# Design review of a nanobody against LolD

The surface covered by this nanobody had two characters: a helical face rich in arginine, and an adjoining patch of leucines and aromatic residues, mostly on loops. It belongs to LolD, the ATP-binding protein of the bacterial lipoprotein-releasing system. All structures and binding outcomes described here were predicted by computation, and none was measured.

Target sequence: MNVLIETENLTRVLPETVPVTLVRNVSLSIGENEFVAITGPSGSGKSSLLYLLGLLDRPTSGTLRIAGRDTEPMDERERAATRLSKLGFVFQFHFLLPEFTARENVEIPMRRLGRLARGQMRERAGELLTSLGLGEHLDKRPDQLSGGQRQRVAVARALANDPSLILADEPTGSLDSHSSEQVFRILEGLVRDRGKTVVAVTHDLEIAERMDRRIQLIDGKIN

Starting nanobody: DVQLVESGGGLVQPGGSLRLSCAASGRTSDLYLMGWFRQAPGKEREFIGAIILSVNATYYALSEYGRFTISRDNSKNTLYLQMNSLRPEDTAVYYCAASYDFYGPFSKTFAYWGQGTLVTVSS

Predicted structure:
Amino acid sequence: MNVLIETENLTRVLPETVPVTLVRNVSLSIGENEFVAITGPSGSGKSSLLYLLGLLDRPTSGTLRIAGRDTEPMDERERAATRLSKLGFVFQFHFLLPEFTARENVEIPMRRLGRLARGQMRERAGELLTSLGLGEHLDKRPDQLSGGQRQRVAVARALANDPSLILADEPTGSLDSHSSEQVFRILEGLVRDRGKTVVAVTHDLEIAERMDRRIQLIDGKIN
Amino acid sequence: DVQLVESGGGLVQPGGSLRLSCAASGRTSDLYLMGWFRQAPGKEREFIGAIILSVNATYYALSEYGRFTISRDNSKNTLYLQMNSLRPEDTAVYYCAASYDFYGPFSKTFAYWGQGTLVTVSS
Repeated sequence: MNVLIETENLTRVLPETVPVTLVRNVSLSIGENEFVAITGPSGSGKSSLLYLLGLLDRPTSGTLRIAGRDTEPMDERERAATRLSKLGFVFQFHFLLPEFTARENVEIPMRRLGRLARGQMRERAGELLTSLGLGEHLDKRPDQLSGGQRQRVAVARALANDPSLILADEPTGSLDSHSSEQVFRILEGLVRDRGKTVVAVTHDLEIAERMDRRIQLIDGKIN
Repeated sequence: DVQLVESGGGLVQPGGSLRLSCAASGRTSDLYLMGWFRQAPGKEREFIGAIILSVNATYYALSEYGRFTISRDNSKNTLYLQMNSLRPEDTAVYYCAASYDFYGPFSKTFAYWGQGTLVTVSS
């Protein structure tokens, strides 16, 4: 099994009047094709750790490798390029652009990457959304969609540039039980059927029990 | 390698208007996103809104912020925040921010920040 994420003593300290340690000496590895939960109580550092793994924050110390590549020497342009092409993000709140249709929201990362012709982007966005049960909603704007449908659009957007790693921060945390199950099954299918790696922060232990591995954080460190 | 400088802050009476400017300089050609935040005393930094530069599309954190409008001048790499019908609770330091990409929580998207400009709304 190839290691996709590897950290050694990963630490994040906020430089406040009294320094606050968000992530403390975290050493872990996550392989390709894993469905991994990061759990712990509020304030345990779960989301802070996820943001470090996603290049959304910089560690204070320690190392992070993604697909064997050390991330420490990357500047912000390289980090952004890596996020755009190698990573997908799903957040508790979808952050869809309200002026754009479901399809157009999914096209945005593809337009930024610039690898596909315009017609190919449109076709791929439609295929992704249709695969997530949104084939009748391609031209609807976020305010015309349910919360569960909006979150599925956010999942399609995360897949737009065909990343191998999906990072999810409470991806079902704002959804009713039916919609939560739909989104969870989609993420599970990305691992089982599409060969992706998914790392999800959740406080829901029932959801975490259904995943391959659980990494529990307490006070910023692995328990 | 990107510098952001806010200006236009100051003291204004309730009900008044103010226009903030943010001049971007340095390595700006690949910027994807620019936005505005504010931080009131004792509060967390709050996202106001952003503009996706390539498509000139705006996104606002709260719909009731119809009093605030984001715009830009492409020829000058300048972002604007027009604030109307100002209230005492709008008193804060206002920050301009920028990034090379767009994803999720806007507070985590932005890599470059200005020093801030103080807006005080008081009679």

Numbering is sequential along each chain and follows no antibody scheme. In the starting model, CDR1 met target Arg77 and Arg112, CDR2 lay over target Leu97, Pro98 and Phe100, and CDR3 spanned both the helical face and the hydrophobic patch. Each mutant was compared with the reference, meaning the best design up to that point.

## The edge around target Glu76 and Arg77

The D30W/Y112K mutant was predicted to perform far worse against the target than the starting design. Binder Asp30 had formed a salt bridge with target Arg77. Tryptophan still lay against that arginine and kept the backbone hydrogen bond to target Arg112, but could not pair with the charge. Binder Lys112 lost the tyrosine's faint contact with target Glu76. The missing salt bridge seemed the likelier cause, though the substitutions were not separated.

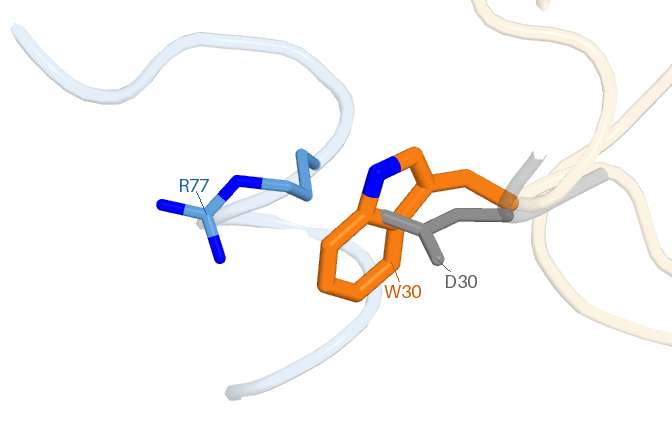
D30W beside target Arg77, with the old side chain in gray, the new one in orange and the target in blue. Throughout, dashed lines are the polar contacts of just the one model drawn; the text goes by what most predictions agree on, which may be fewer bonds.

With Y100Q, G104M and A111N, predicted engagement with the target faded sharply. In the reference, binder Tyr100 rested against target Glu76 and Arg77, Ala111 met the same glutamate, and Gly104 grazed target Phe91 and Phe95. The mutant could not be placed reliably, so its contacts were unknown. Loss of the ring or crowding at the two small residues could have been responsible.

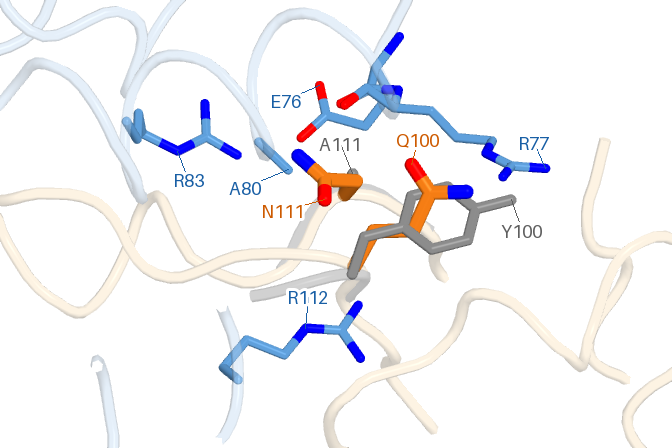
Y100Q and A111N, laid onto the earlier design's pose, with target Glu76, Arg77, Ala80, Arg83 and Arg112.

## The pocket by target Leu56 and Arg83

When Y103L and K108G were modeled, the complex was stabilized, and this mutant became the reference. Binder Leu103 kept the tyrosine's contacts with target Leu56, Arg83 and Phe89 and added Phe91. Binder Gly108 gave up the lysine's contact with target Tyr51, which binder Phe106 took over. Binder Thr109 also reached target Arg83, and Tyr100 gained a hydrogen bond to target Arg77. An aliphatic side chain may have fitted the pocket better, or removing the lysine may have let CDR3 settle.

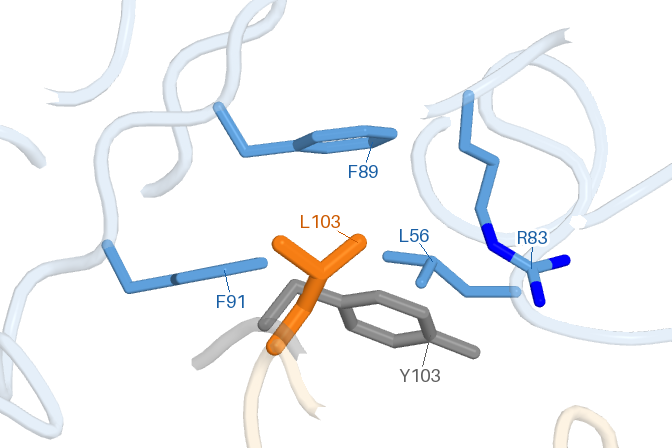
Y103L among target Leu56, Arg83, Phe89 and Phe91.

For T58H, D101R and A111K, the computed call was far worse, with no dependable placement. Binder Asp101 had formed a salt bridge with target Arg83, Ala111 had touched target Glu76, and Thr58 had only brushed target Glu99. Replacing an acid and bringing two positive side chains toward an arginine-rich face plausibly caused repulsion.

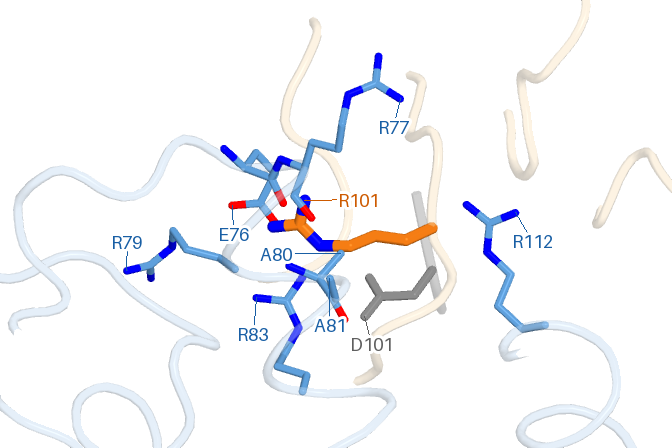
D101R, laid onto the earlier design's pose, with target residues including Glu76, Arg77, Arg79, Arg83 and Arg112.

The R27D/Y100N/L103F mutant also performed far worse than the reference in prediction, and its binding geometry was uncertain. R27D removed a positive charge near target Arg77, which might have been expected to help. Any benefit was apparently outweighed, perhaps because asparagine could not cover target Glu76 and Arg77 as binder Tyr100 had, or because phenylalanine fitted the pocket less well than leucine.

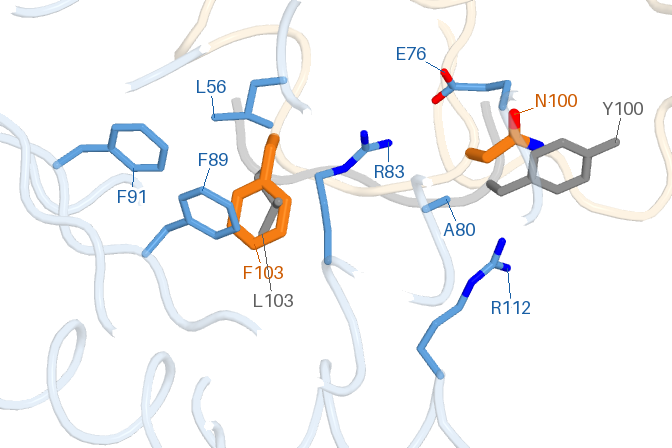
L103F and Y100N with target Leu56, Glu76, Ala80, Arg83, Phe89, Phe91 and Arg112.

With L103V, S107P and F110Y, engagement was predicted to intensify, and all three passed into the new reference. Binder Val103 held target Leu56 and Phe89 but no longer reached Arg83 or Phe91. Binder Asp30 lay closer against target Arg77 while losing its backbone hydrogen bond to target Arg112. Binder positions 107 and 110 made no lasting contact before or after. These contacts did not explain the gain, although proline may have stiffened the loop.

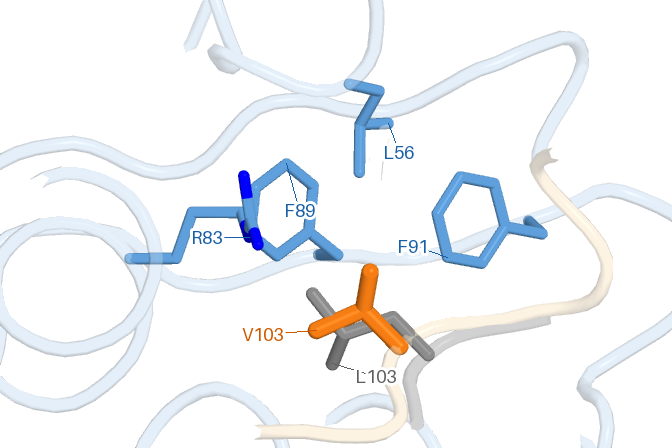
L103V with target Leu56, Arg83, Phe89 and Phe91.

Modeling D101L, V103L and T109V strongly destabilized the complex. Binder Leu101 touched target Arg83 and Leu84 without the former salt bridge, and Val109 kept target Leu56 but lost Arg83. Binder Leu103 regained target Phe91, while Phe106 came away from target Tyr51 and Leu56. The more hydrophobic loop seemed to give up both charge pairing and useful aromatic contacts.

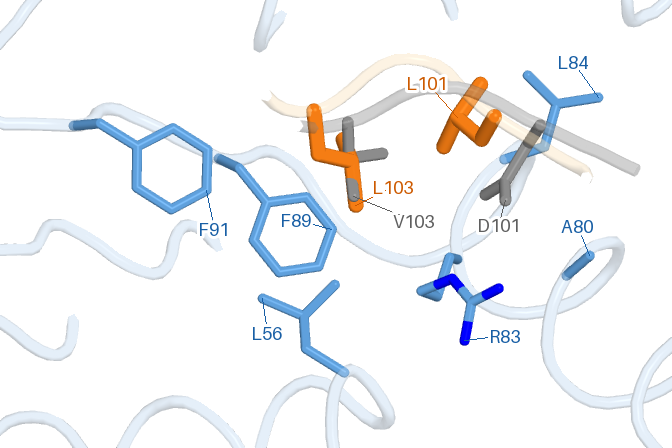
V103L and D101L with target Leu56, Ala80, Arg83, Leu84, Phe89 and Phe91.

The predicted call on Y59V, D101W and A111Q was far worse, and no trustworthy complex emerged. The substitutions removed the binder ring that had covered target Phe95 and Leu97, the acid paired with target Arg83, and the small side chain beside target Glu76. With all three sites disturbed, none could be singled out.

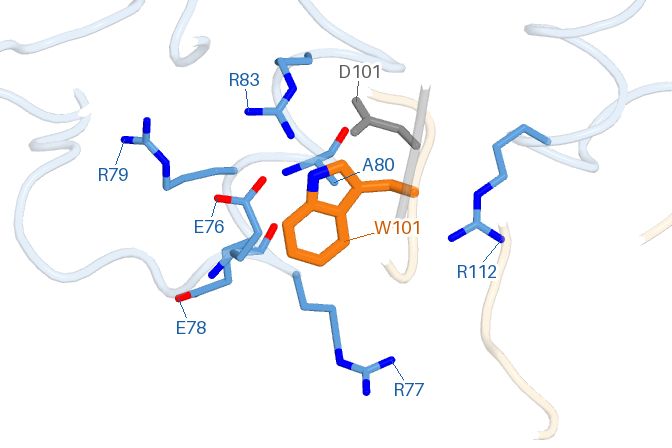
D101W, laid onto the earlier design's pose, with target residues including Glu76, Arg77, Ala80, Arg83 and Arg112.

Against the target, the Y59I/D101L/V103Y mutant was computed to perform far worse than the reference. Binder Ile59 kept target Leu97 but lost Phe95, and Ala57 left target Phe100. Binder Leu101 traded the salt bridge for a contact with target Arg112. Binder Tyr103 still met target Leu56 and Phe89 and added Arg83, so the pocket stayed occupied, but this apparently did not offset the losses.

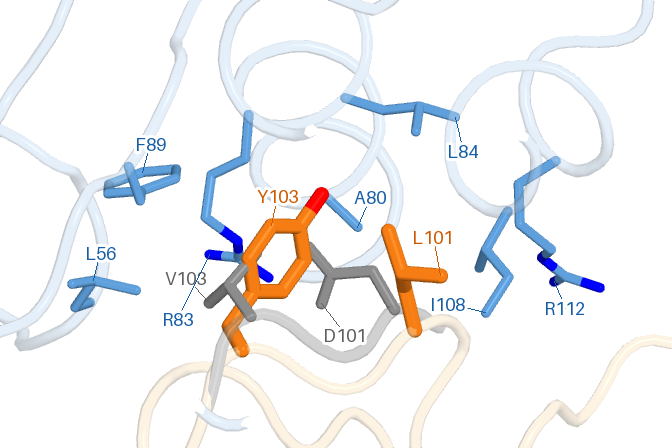
V103Y and D101L with target residues including Leu56, Arg83, Phe89 and Arg112.

## The aromatic patch and the helix bearing target Arg112

With Y32H, N56T and F106L, predicted engagement faded. Binder His32 still met target Arg112, Thr56 lost only a marginal contact with target Glu99, and Leu106 retained target Tyr51, Leu56 and Phe91. So little changed that the cause remained unclear. Leucine may have matched its aromatic neighbors less well than a flat ring did.

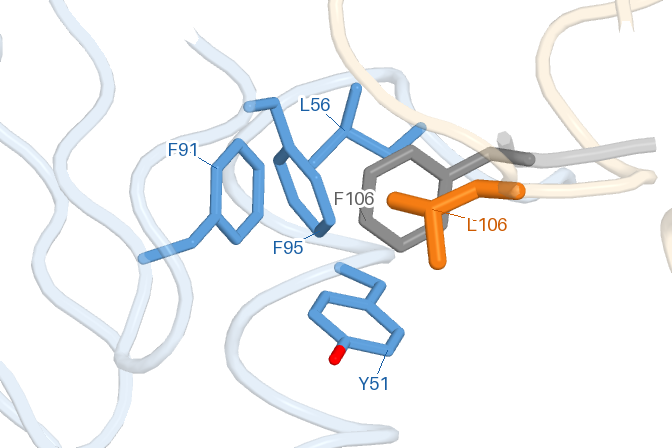
F106L with target Tyr51, Leu56, Phe91 and Phe95.

When D101A and G108S were modeled, the complex was greatly destabilized and the nanobody had no well-defined position. Alanine could not replace the salt bridge from binder Asp101 to target Arg83. Binder Gly108 had only skimmed target Leu56 and Glu76, but serine there may have restricted the backbone or crowded the loop.

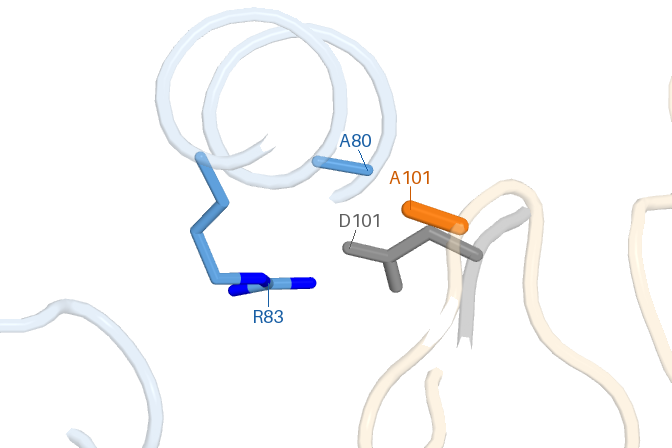
D101A beside target Ala80 and Arg83.

For R27W, Y32D and D101E, the computed call was better, and this mutant became the reference. Binder Glu101 kept target Ala80 and the Arg83 salt bridge, lay along that arginine, and no longer sat close to the like charge of target Glu76. Its extra methylene probably placed the acid more comfortably. Binder Asp32 kept the contact with target Arg112 and brought a complementary charge, though no salt bridge appeared. Binder position 27 made no persistent contact either way. Elsewhere, binder Asp30 recovered its backbone hydrogen bond to target Arg112, while Tyr100 lost its hydrogen bond to target Arg77. The gain could not be assigned to one substitution.

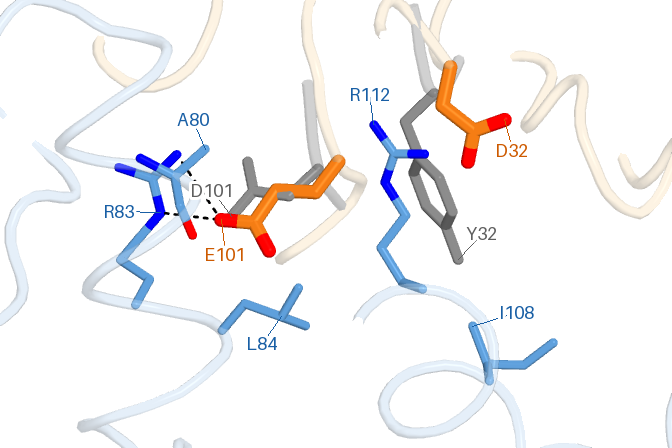
D101E and Y32D with target Ala80, Arg83, Leu84, Ile108 and Arg112.

The D30Y/E101W/F102V mutant was predicted to perform far worse than this new reference. Binder Tyr30 replaced the salt bridge to target Arg77 with a hydrogen bond and surface contact. Binder Trp101 left target Arg83 for Leu84, Ile108, Pro109 and Arg112, so both salt bridges were gone. Binder Val102 lost the phenylalanine's light contact with target Phe95 and Leu97, and binder Phe106 also lost Phe95.

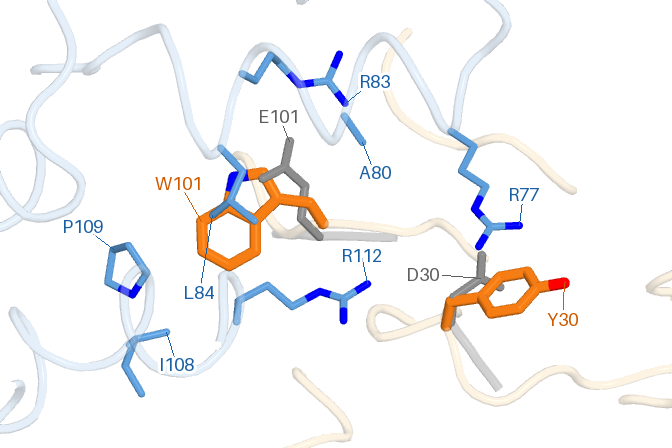
E101W and D30Y with target Arg77, Ala80, Arg83, Leu84, Ile108, Pro109 and Arg112.

With A57Q and E101W, predicted engagement remained about steady, and the reference was kept. Binder Gln57 touched target Phe100 as alanine had. Binder Trp101 again exchanged the salt bridge for target Leu84, Ile108, Pro109 and Arg112, suggesting that a large ring buried there could stand in for the charge pair. Unless Gln57 was compensating, the previous mutant's decline probably involved D30Y, F102V or both.

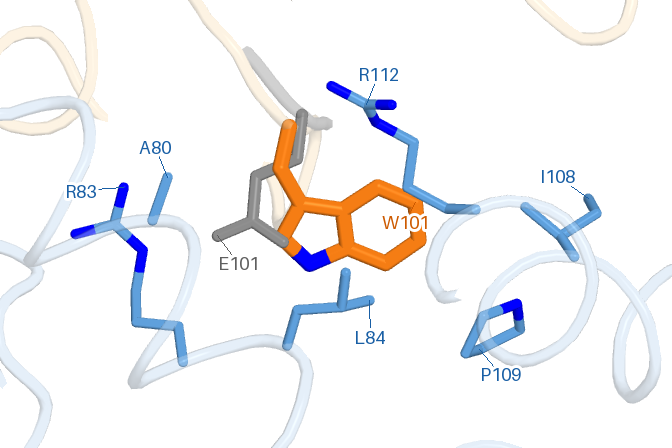
E101W with target Ala80, Arg83, Leu84, Ile108, Pro109 and Arg112.

## The CDR3 footprint from target Phe95 to Glu76

Modeling F102L and P105I destabilized the complex. Binder Phe102 had lightly touched target Phe95 and Leu97, whereas leucine lay against target Ile108, Pro109 and Arg112. Binder Ile105 kept the proline's contact with target Phe95. Meanwhile, binder Asp32, Glu101 and Val103 lost target Arg112, Ala80 and Leu56, respectively. The loop appeared to have rearranged at a cost greater than the new contacts repaid.

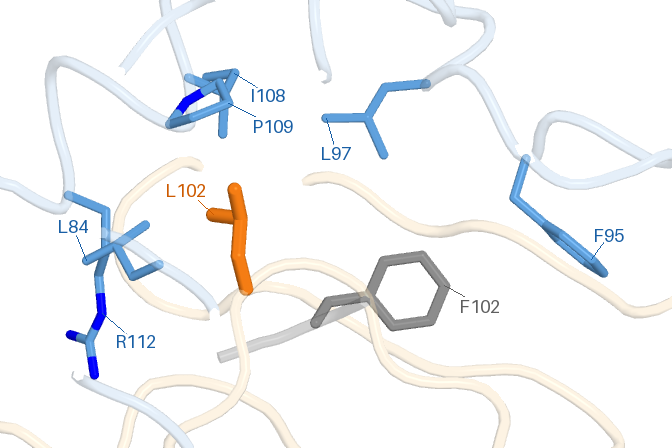
F102L with target Leu84, Phe95, Leu97, Ile108, Pro109 and Arg112.

The predicted call on Y100A, F102Y and G108S was far worse, with no reliable binding arrangement. Alanine removed the binder ring that had spanned target Glu76, Arg77 and Ala80. Tyrosine added a hydroxyl near target Phe95 and Leu97, and serine added bulk where binder Gly108 had passed close to target Leu56, Asp57, Glu76 and Arg79. Any of these could have contributed.

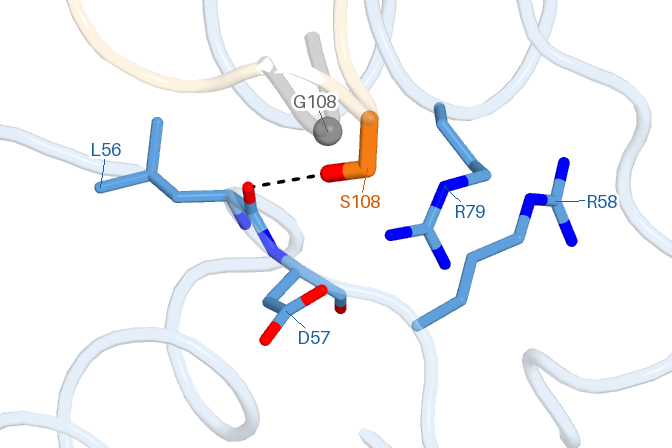
G108S with target Leu56, Asp57, Arg58 and Arg79.

The Y100G/F106W mutant was computed to perform far worse than the reference, and its placement was likewise unresolved. Glycine stripped away the binder Tyr100 side chain from the helical face. Binder Phe106 had nestled among target Tyr51, Leu56, Phe91 and Phe95, where tryptophan may have been too large.

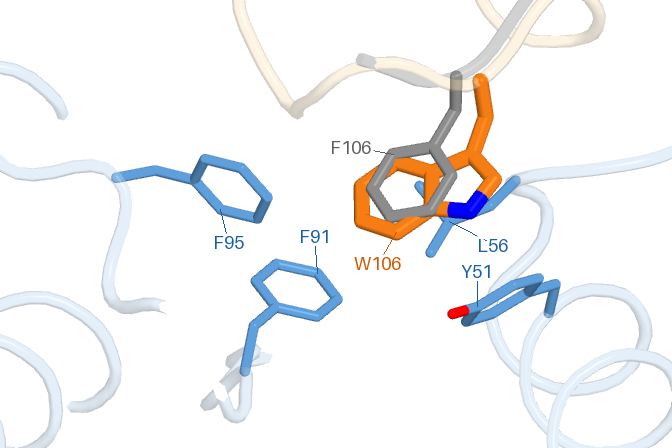
F106W with target Tyr51, Leu56, Phe91 and Phe95.

## The interface as a whole

The best design was the reference established by R27W, Y32D and D101E, and its predicted binding ranked far above the start. Relative to the starting nanobody, it also carried Y103V, S107P, K108G and F110Y.

Final nanobody: DVQLVESGGGLVQPGGSLRLSCAASGWTSDLDLMGWFRQAPGKEREFIGAIILSVNATYYALSEYGRFTISRDNSKNTLYLQMNSLRPEDTAVYYCAASYEFVGPFPGTYAYWGQGTLVTVSS

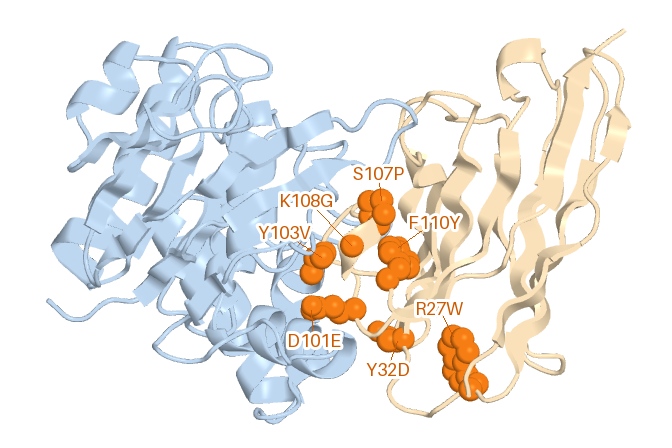
The final complex, with the target in pale blue, the binder in pale orange and side chains that differ from the start as orange spheres.

On the helical face, the predictions favored acids opposite the arginines: binder Asp30 at target Arg77, Glu101 at target Arg83 and, less certainly, Asp32 at target Arg112. They also favored keeping binder Tyr100 across target Glu76, Arg77 and Ala80, since every mutant that replaced it fell far behind. Tryptophan was the only uncharged residue tolerated at binder position 101, and only in one combination.

On the hydrophobic patch, they favored a compact aliphatic residue at binder position 103 against target Leu56, with binder Pro105 and Phe106 against the aromatic cluster and Gly108 beside them. In CDR2, binder Tyr59 covered target Phe95 and Leu97, while binder Val55 and Ala57 covered target Phe100.

The predictions argued against aromatics at binder position 30, against alanine, leucine or arginine at 101, against replacing the rings at 59, 100, 102 and 106, and against enlarging Gly108 or Ala111. Because every mutant combined substitutions, these preferences remained inferences from recurring patterns.